Engineer: What surface does this antibody Fv cover on its target, a DUF424 domain-containing protein from unclassified Candidatus Bathyarchaeota?

The target is: MSIKYSGTQAIVAICDEELLGKTLRDGRIVFHISEEFYGGQLMDVDTALEIAAQYSVVNMVGERVVSRAIELGMVHKAAVIRISGVPHAMILKTWL

The starting design is: VH: QVQLVQSGAEVKKPGASVKVSCKASGYTFTDYDINWMRQAPGQGLEWMGWIDTKNGKPTYADKFQGRVTFTLDTSISTAYMELSRLRSDDTAVYYCARGPNSIDKEDEPKWGQGTLVTVSS VL: DVVMTQSPLSLPVTLGQPASISCRSSQSLYLFMDIYMLHWYLQKPGQSPQLLIYLASKRAWGVPDRFSGSGSGTDFTLKISRVEAEDVGVYYCMQSLNVPYTFGQGTKLEIK

Folding the sequences together gives this model.
Amino acid sequence: MSIKYSGTQAIVAICDEELLGKTLRDGRIVFHISEEFYGGQLMDVDTALEIAAQYSVVNMVGERVVSRAIELGMVHKAAVIRISGVPHAMILKTWL
Amino acid sequence: QVQLVQSGAEVKKPGASVKVSCKASGYTFTDYDINWMRQAPGQGLEWMGWIDTKNGKPTYADKFQGRVTFTLDTSISTAYMELSRLRSDDTAVYYCARGPNSIDKEDEPKWGQGTLVTVSS
Amino acid sequence: DVVMTQSPLSLPVTLGQPASISCRSSQSLYLFMDIYMLHWYLQKPGQSPQLLIYLASKRAWGVPDRFSGSGSGTDFTLKISRVEAEDVGVYYCMQSLNVPYTFGQGTKLEIK
Repeated sequence: MSIKYSGTQAIVAICDEELLGKTLRDGRIVFHISEEFYGGQLMDVDTALEIAAQYSVVNMVGERVVSRAIELGMVHKAAVIRISGVPHAMILKTWL
Repeated sequence: QVQLVQSGAEVKKPGASVKVSCKASGYTFTDYDINWMRQAPGQGLEWMGWIDTKNGKPTYADKFQGRVTFTLDTSISTAYMELSRLRSDDTAVYYCARGPNSIDKEDEPKWGQGTLVTVSS
Repeated sequence: DVVMTQSPLSLPVTLGQPASISCRSSQSLYLFMDIYMLHWYLQKPGQSPQLLIYLASKRAWGVPDRFSGSGSGTDFTLKISRVEAEDVGVYYCMQSLNVPYTFGQGTKLEIK
């Protein structure tokens, strides 16, 4: 888990440990799971999601973190995108 | 049907305070934050801040810090904006709004109908 | 504060013709990945603003597909492929990356 900033926005990035640094390819789609963005403190999934629940912007990649977020009602199953079978989900709780 | 219904127009003197209500219906109130904007007559939009409806924590634009207070009554699904030490340049239509909770939701974003606050001596 | 500059400020358009509105921010609106915190609103005469486009390119609920948004970094565009009478009003871009959130000056679209 890592917390980054763009302007005044805090961004929580979480990925399953085994995915860090990998590149996912699915047709023309290329998704790099960058250590710069997703790298940070290692922790169990429930602890990471408990911290993430306090933030407006959360980016998640991996079967374990995304599946658990769905079970907790943080992300709707229909909103999950899969790249080479790896699920990706985003929470963006902001006024639009 | 999602609705945000605001309190009626108000006329105030300089130095007074005004409290605008915003009653939500058609959705779970604590699932979406409430933003406050204003629009002076014939002018563009200005963001005043927002309030987290789960924990009641407000964020204010610096311009309004110290003069504005956002509060909630979750039992009646209502948000409040109070602006104190009113000046003539606070004359505007005040709006509450909620938007989509997540980028992946097909939620209906909604603004209240607006509340005209006129500040005149 | 992030300054949002719209062009043009007045846009007379013939019914059925395309329209294009530009919005430039004084700072990058990049959040992460390909996400930009730039949104478009329409305020029809006598109405509250309504969301048209969010995150630069996504249409809000119930918005017709003749509306599209594009852009990145500091430069963004709203396009209407074929203007209809119901499209009359003032269009605002808005950024929500940096507090305070700020709006452009508005672009008044009208039928000539």

Analyst: It covers a largely hydrophobic patch of strands, an adjoining helix, a loop near the N-terminus and the C-terminal tail. The structures and every gain or loss in binding are computed, with no measurement to confirm them.

Binder residues carry HC or LC for heavy or light chain, and all others belong to the target. Numbering is sequential along each chain. Each design is made from, and compared with, the best so far, called the template.

Engineer: What does HC P100G do?

Analyst: It is predicted to be helpful and becomes the template. The proline, in CDR-H3, only grazes Thr94 and Leu96, whereas glycine makes a backbone hydrogen bond with Trp95. HC Asn101 also pairs with the Leu92 backbone. Glycine's flexibility and free amide NH probably let the loop align with the tail.

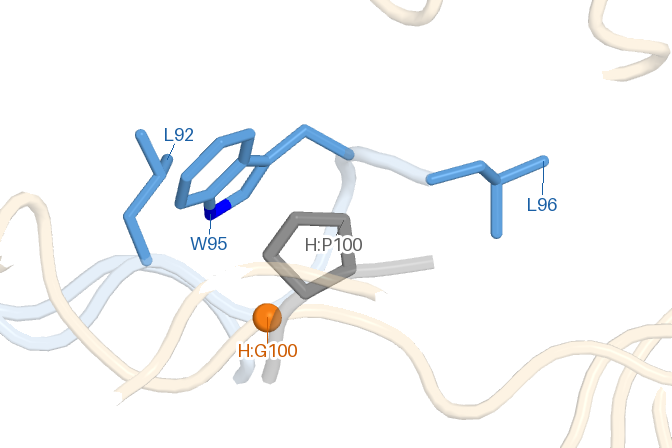
HC P100G near Leu92, Trp95 and Leu96, with the old side chain gray, the new one orange and the target's residues blue. Here and below, any dashes link polar atoms that lie close in one sampled model; the description keeps to bonds found in a majority of the models.

Engineer: And LC S96Y?

Analyst: It ranks lower. Tyrosine keeps this CDR-L3 position's hydrogen bonds to Gln9 and Thr94 and adds packing along the tail. However, CDR-H3 loses its Leu92 pairing and its contacts with Ala78 and Ala79, so the bulk may displace that loop.

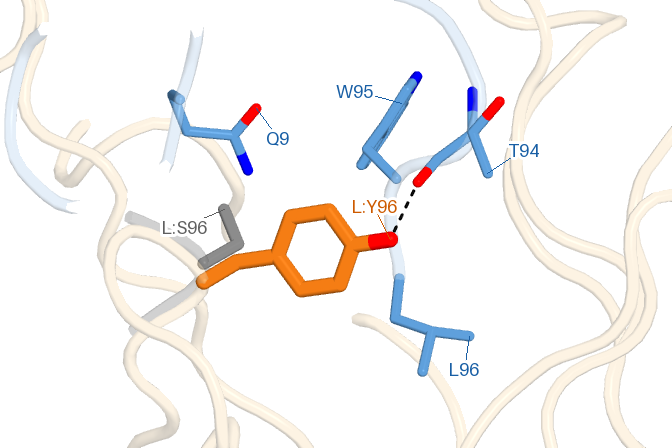
LC S96Y with Gln9, Thr94, Trp95 and Leu96.

Engineer: How about HC N101S + LC Y54R?

Analyst: The calculation disfavors it. HC Ser101 still pairs with Leu92, and the framework's LC Arg54 still lies against Trp95, so their own contacts explain little. Elsewhere, LC Met37 and LC Ser96 lose their hold on Thr94.

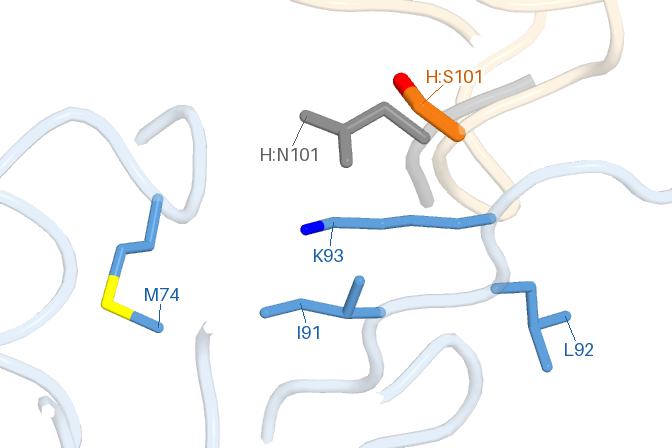
HC N101S with Met74, Ile91, Leu92 and Lys93.

Engineer: What comes of HC S102T + LC M33Q?

Analyst: The pair is predicted to be advantageous, and both carry forward. Threonine's extra methyl group may be what settles it against Val75 and Ala79, which serine only brushes. In CDR-L1, glutamine keeps methionine's contact with Phe31 and adds hydrogen bonds to Tyr38 and Asn59. Either mutation could account for the gain.

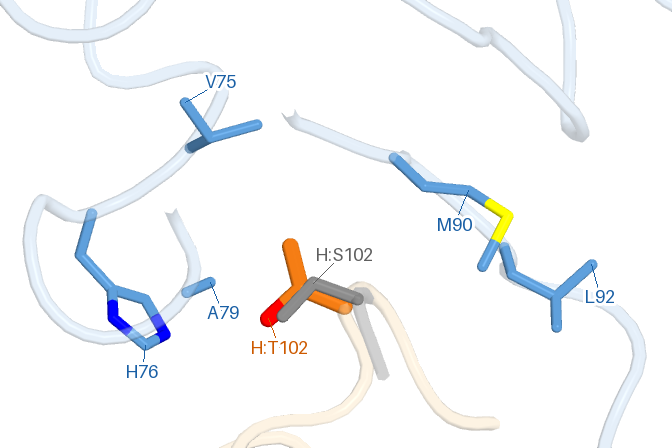
HC S102T with Val75, Ala79, Met90 and Leu92.

Engineer: And HC I103T + HC D107N?

Analyst: They are predicted to be tolerated, ranking about level, so the template stays. In CDR-H3, threonine meets Val75 and Ile91 where isoleucine has little contact, while asparagine gives up aspartate's hydrogen bond to His76. These effects may cancel.

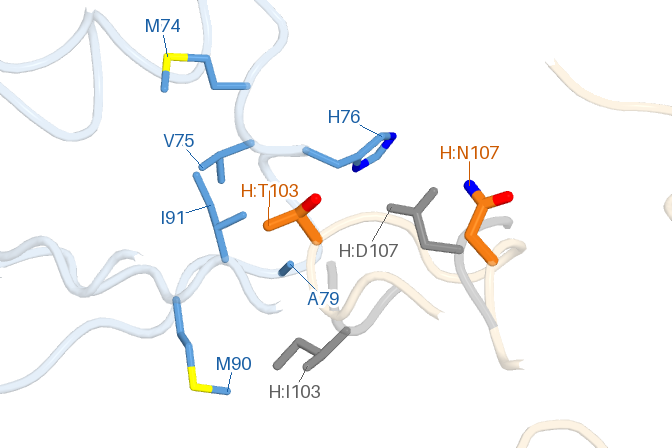
HC I103T + HC D107N near Val75, His76 and Ile91, with the old binder laid onto the new pose.

Engineer: What about HC N35Q + LC Q33G?

Analyst: That design is less likely to bind, by the model. HC Gln35 in CDR-H1 stays against Leu96 and adds a bond to the Thr94 backbone. But LC Gly33 has no side chain to reach Phe31, Tyr38 or Asn59, plausibly the greater cost.

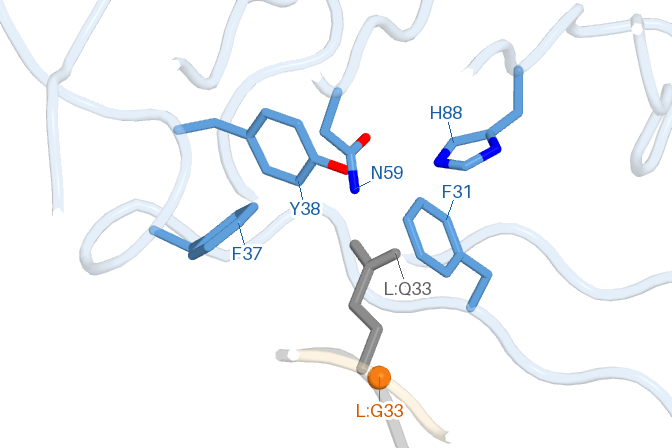
LC Q33G with Phe31, Tyr38 and Asn59.

Engineer: How does HC N35D + LC L97I fare?

Analyst: It ranks far lower. HC Asp35 still touches Leu96, and LC Ile97 keeps Ser6 and Thr8 while adding Gln9, so these contacts do not explain the drop. Burying a charge may be costly, and CDR-H3 loses contacts with His76 and Ala79.

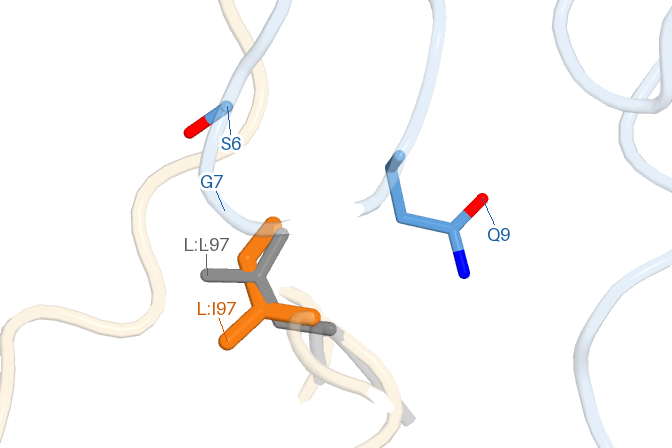
LC L97I with Ser6, Gly7 and Gln9.

Engineer: And HC G99S + LC M37L?

Analyst: The calculation favors it, making it the template. HC Ser99, like the glycine, only skims the tail, and LC Leu37 touches Leu92 and Thr94 more lightly than methionine does. LC Ser96 gains packing on Thr94 and LC Leu97 on Gly7, so the benefit may be indirect.

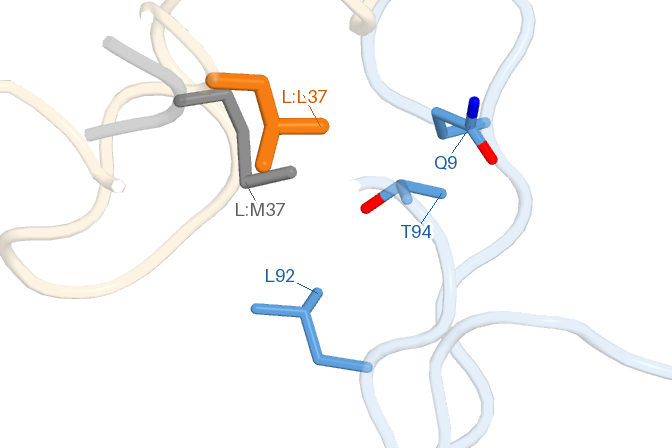
LC M37L with Gln9, Leu92 and Thr94.

Engineer: What happens with HC N101R + HC P109A?

Analyst: It ranks higher, and both mutations join the template. Arginine retains the Leu92 pairing, lies along Lys93 and reaches the Gly73 backbone with a hydrogen bond. Alanine, like proline, contacts Trp95 and Leu96. HC Thr102 also gains bonds to Met90 and Trp95, suggesting a better-seated loop, though neither mutation can be credited alone.

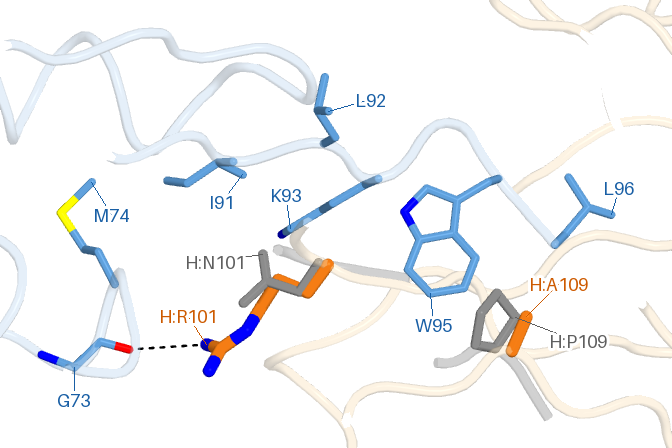
HC N101R + HC P109A with Gly73, Leu92, Lys93, Trp95 and Leu96.

Engineer: What about LC Q33L?

Analyst: It is predicted to be harmful. Leucine cannot make glutamine's hydrogen bonds to Tyr38 and Asn59, and it scarcely reaches Phe31. As a lone mutation, it suggests that this spot prefers a polar amide despite its aromatic surroundings.

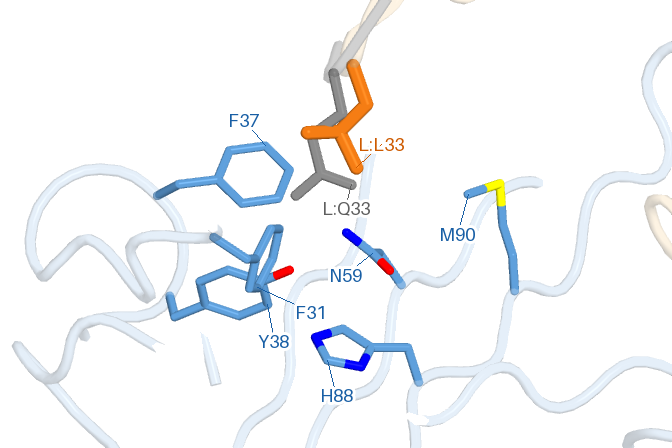
LC Q33L with Phe31, Tyr38 and Asn59.

Engineer: And LC H39V + LC S96L?

Analyst: The pair is predicted to be very damaging. The CDR-L1 histidine and CDR-L3 serine both hydrogen-bond to the Thr94 backbone. Their replacements touch Trp95 but lose those bonds, probably leaving polar backbone without a partner.

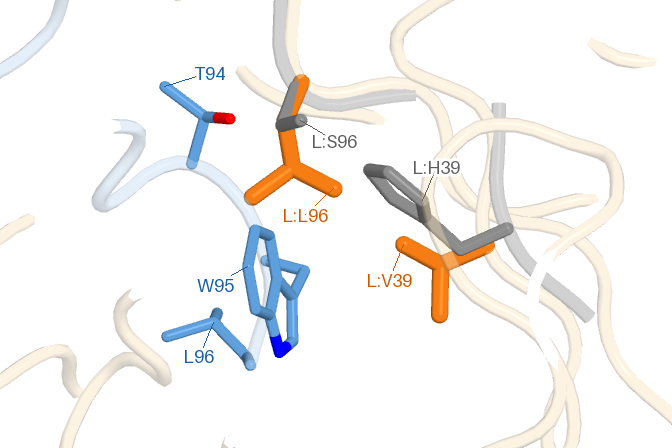
LC H39V + LC S96L with Thr94, Trp95 and Leu96.

Engineer: How does HC G100R + LC L97I do?

Analyst: It is strongly disfavored by the calculation. Arginine keeps the backbone bond with Trp95 and leans on that residue, but HC Thr102, HC Asp107 and HC Ala109 lose their Trp95 contacts, which suggests crowding. LC Ile97 loses Gly7 and may share the blame.

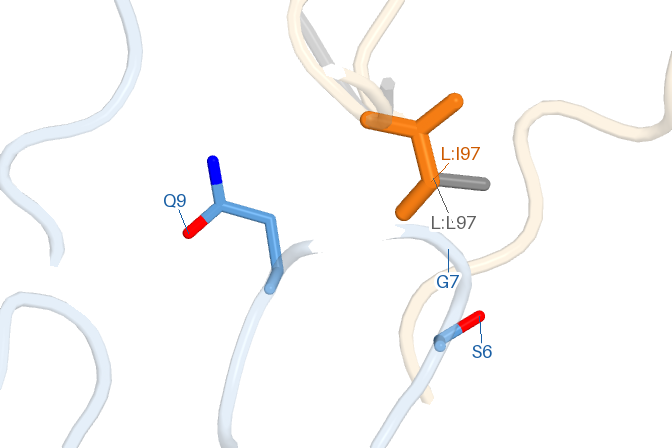
LC L97I beside Ser6, Gly7 and Gln9.

Engineer: What of HC T102P + LC N98D?

Analyst: By the model, it is much less likely to bind. Proline has neither a hydroxyl nor an amide NH, and threonine's bonds to Met90 and Trp95 give way to packing on Leu92 and Trp95. Neighboring HC Arg101 loses its contacts too. LC Asp98 keeps the bond to Thr8, making proline the likelier cause.

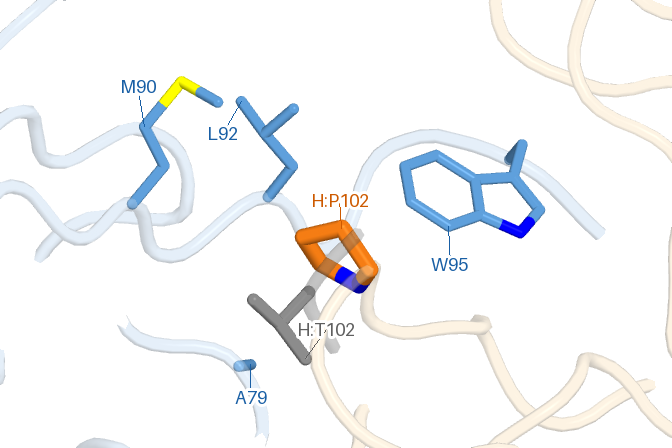
HC T102P with Ala79, Met90, Leu92 and Trp95.

Engineer: And LC M94G + LC Y101N?

Analyst: This design ranks lower. Both original CDR-L3 side chains rest against Leu96, and the tyrosine also bonds to Gln9. Neither smaller replacement keeps a lasting contact, probably leaving the terminal leucine less enclosed.

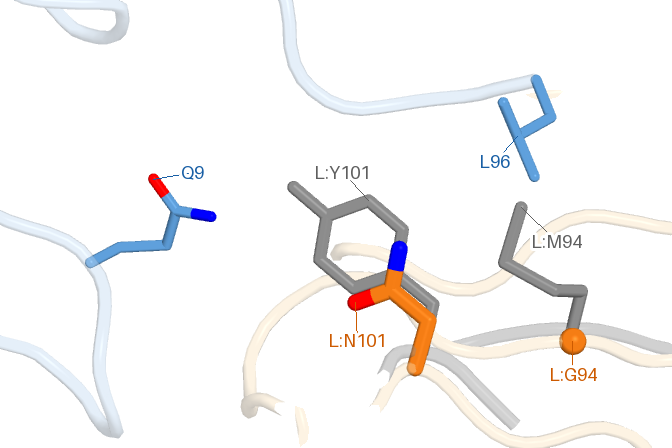
LC M94G + LC Y101N with Gln9 and Leu96.

Engineer: What does LC Q33Y + LC H39Y do?

Analyst: It is predicted to be very harmful. LC Tyr33 keeps Phe31 and Tyr38 and adds Phe37, but loses the Asn59 bond. LC Tyr39 stays against Trp95 without histidine's bond to Thr94. Aromatic bulk seems a poor substitute for those bonds.

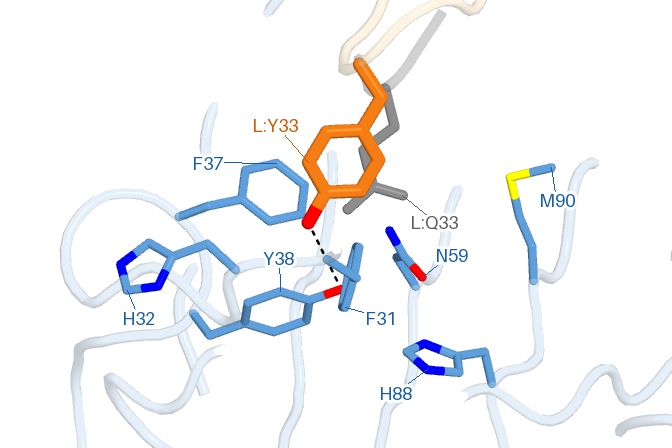
LC Q33Y with Phe31, Phe37, Tyr38 and Asn59.

Engineer: How about HC G100I + HC R101E?

Analyst: It ranks far lower. Glutamate forms a salt bridge with Lys93 but loses arginine's bond to Gly73. Isoleucine adds packing on Trp95 while HC Thr102 and HC Asp107 lose that residue, as happens with HC Arg100. Crowding may outweigh the charge pairing.

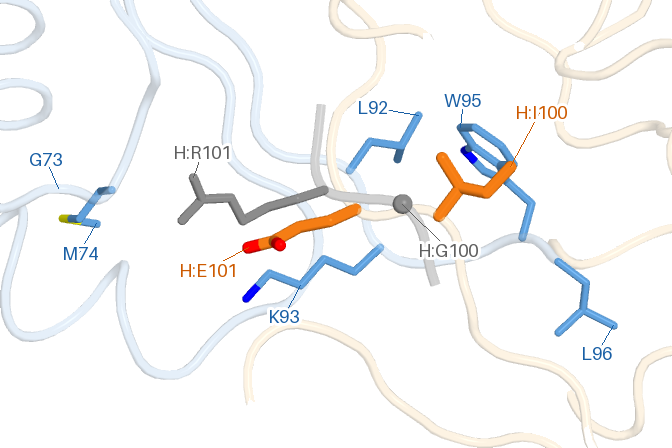
HC G100I + HC R101E with Gly73, Leu92, Lys93 and Trp95.

Engineer: And HC W50Q + LC F32L?

Analyst: The calculation disfavors it. HC Trp50 in CDR-H2 has only a glancing contact with Ser56 to lose. LC Phe32 spans Ile11, Phe37, Val57, Asn59 and Met90, whereas leucine reaches just Ile11 and Met90, probably underfilling the patch.

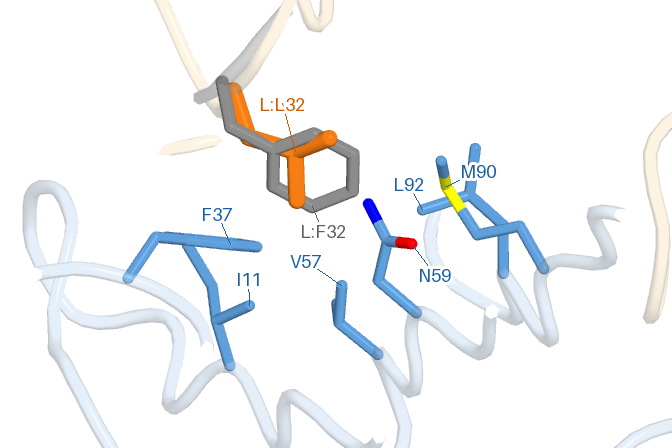
LC F32L with Ile11, Phe37, Val57, Asn59 and Met90.

Engineer: What about LC H39I + LC L55V?

Analyst: It is predicted to be damaging. Isoleucine keeps the Trp95 contact but loses the Thr94 bond, as valine and tyrosine do. In CDR-L2, LC Val55 only brushes Leu92, much like the leucine, so the missing bond is the likelier explanation.

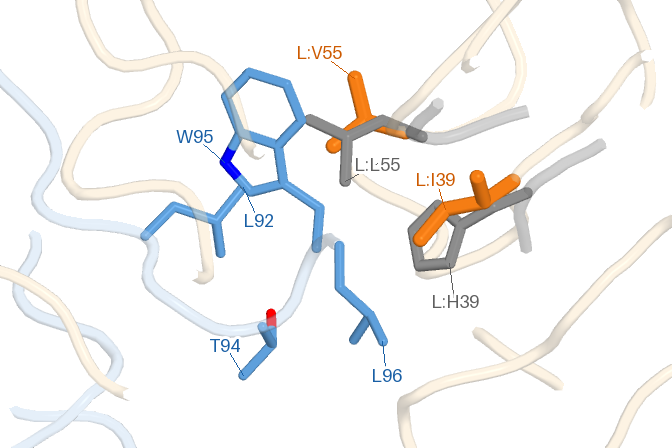
LC H39I + LC L55V with Leu92, Thr94, Trp95 and Leu96.

Engineer: Which design comes out best?

Analyst: The one combining HC G99S + P100G + N101R + S102T + P109A with LC M33Q + M37L. It ranks far higher than the start, and its interface is predicted with confidence.

Its sequence is: VH: QVQLVQSGAEVKKPGASVKVSCKASGYTFTDYDINWMRQAPGQGLEWMGWIDTKNGKPTYADKFQGRVTFTLDTSISTAYMELSRLRSDDTAVYYCARSGRTIDKEDEAKWGQGTLVTVSS VL: DVVMTQSPLSLPVTLGQPASISCRSSQSLYLFQDIYLLHWYLQKPGQSPQLLIYLASKRAWGVPDRFSGSGSGTDFTLKISRVEAEDVGVYYCMQSLNVPYTFGQGTKLEIK

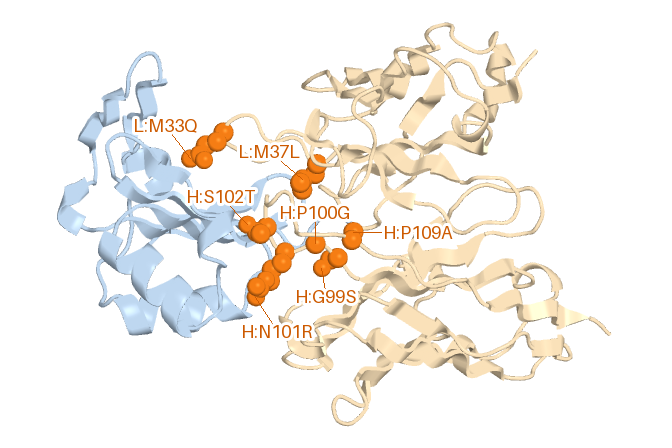
The whole final complex, with the target pale blue, the binder pale orange and the side chains that differ from the start as orange spheres.

Engineer: So what does this target want from a binder?

Analyst: The predictions favor hydrogen bonds to the target's backbone from Met90 to Leu96. In CDR-H3, that goes with glycine at HC 100, a long-reaching arginine at HC 101 and threonine at HC 102, though only the glycine's benefit is isolated. Histidine at LC 39 and a small serine at LC 96 hold Thr94.

They also favor hydrophobic walls around the tail, with LC Tyr54 against Trp95 and LC Met94 and LC Tyr101 against Leu96. Beyond the tail, they prefer an aromatic ring at LC 32, an amide at LC 33 that reaches both Tyr38 and Asn59, and leucine at LC 97 beside the Ser6 to Gln9 loop.

The designs they disfavor, mostly with paired mutations, put bulk at HC 100 or LC 96, put proline at HC 102, shrink the walls around Leu96, or trade a well-placed hydrogen bond for packing. An added contact, even a salt bridge, is no assurance of better predicted binding when neighboring residues lose theirs.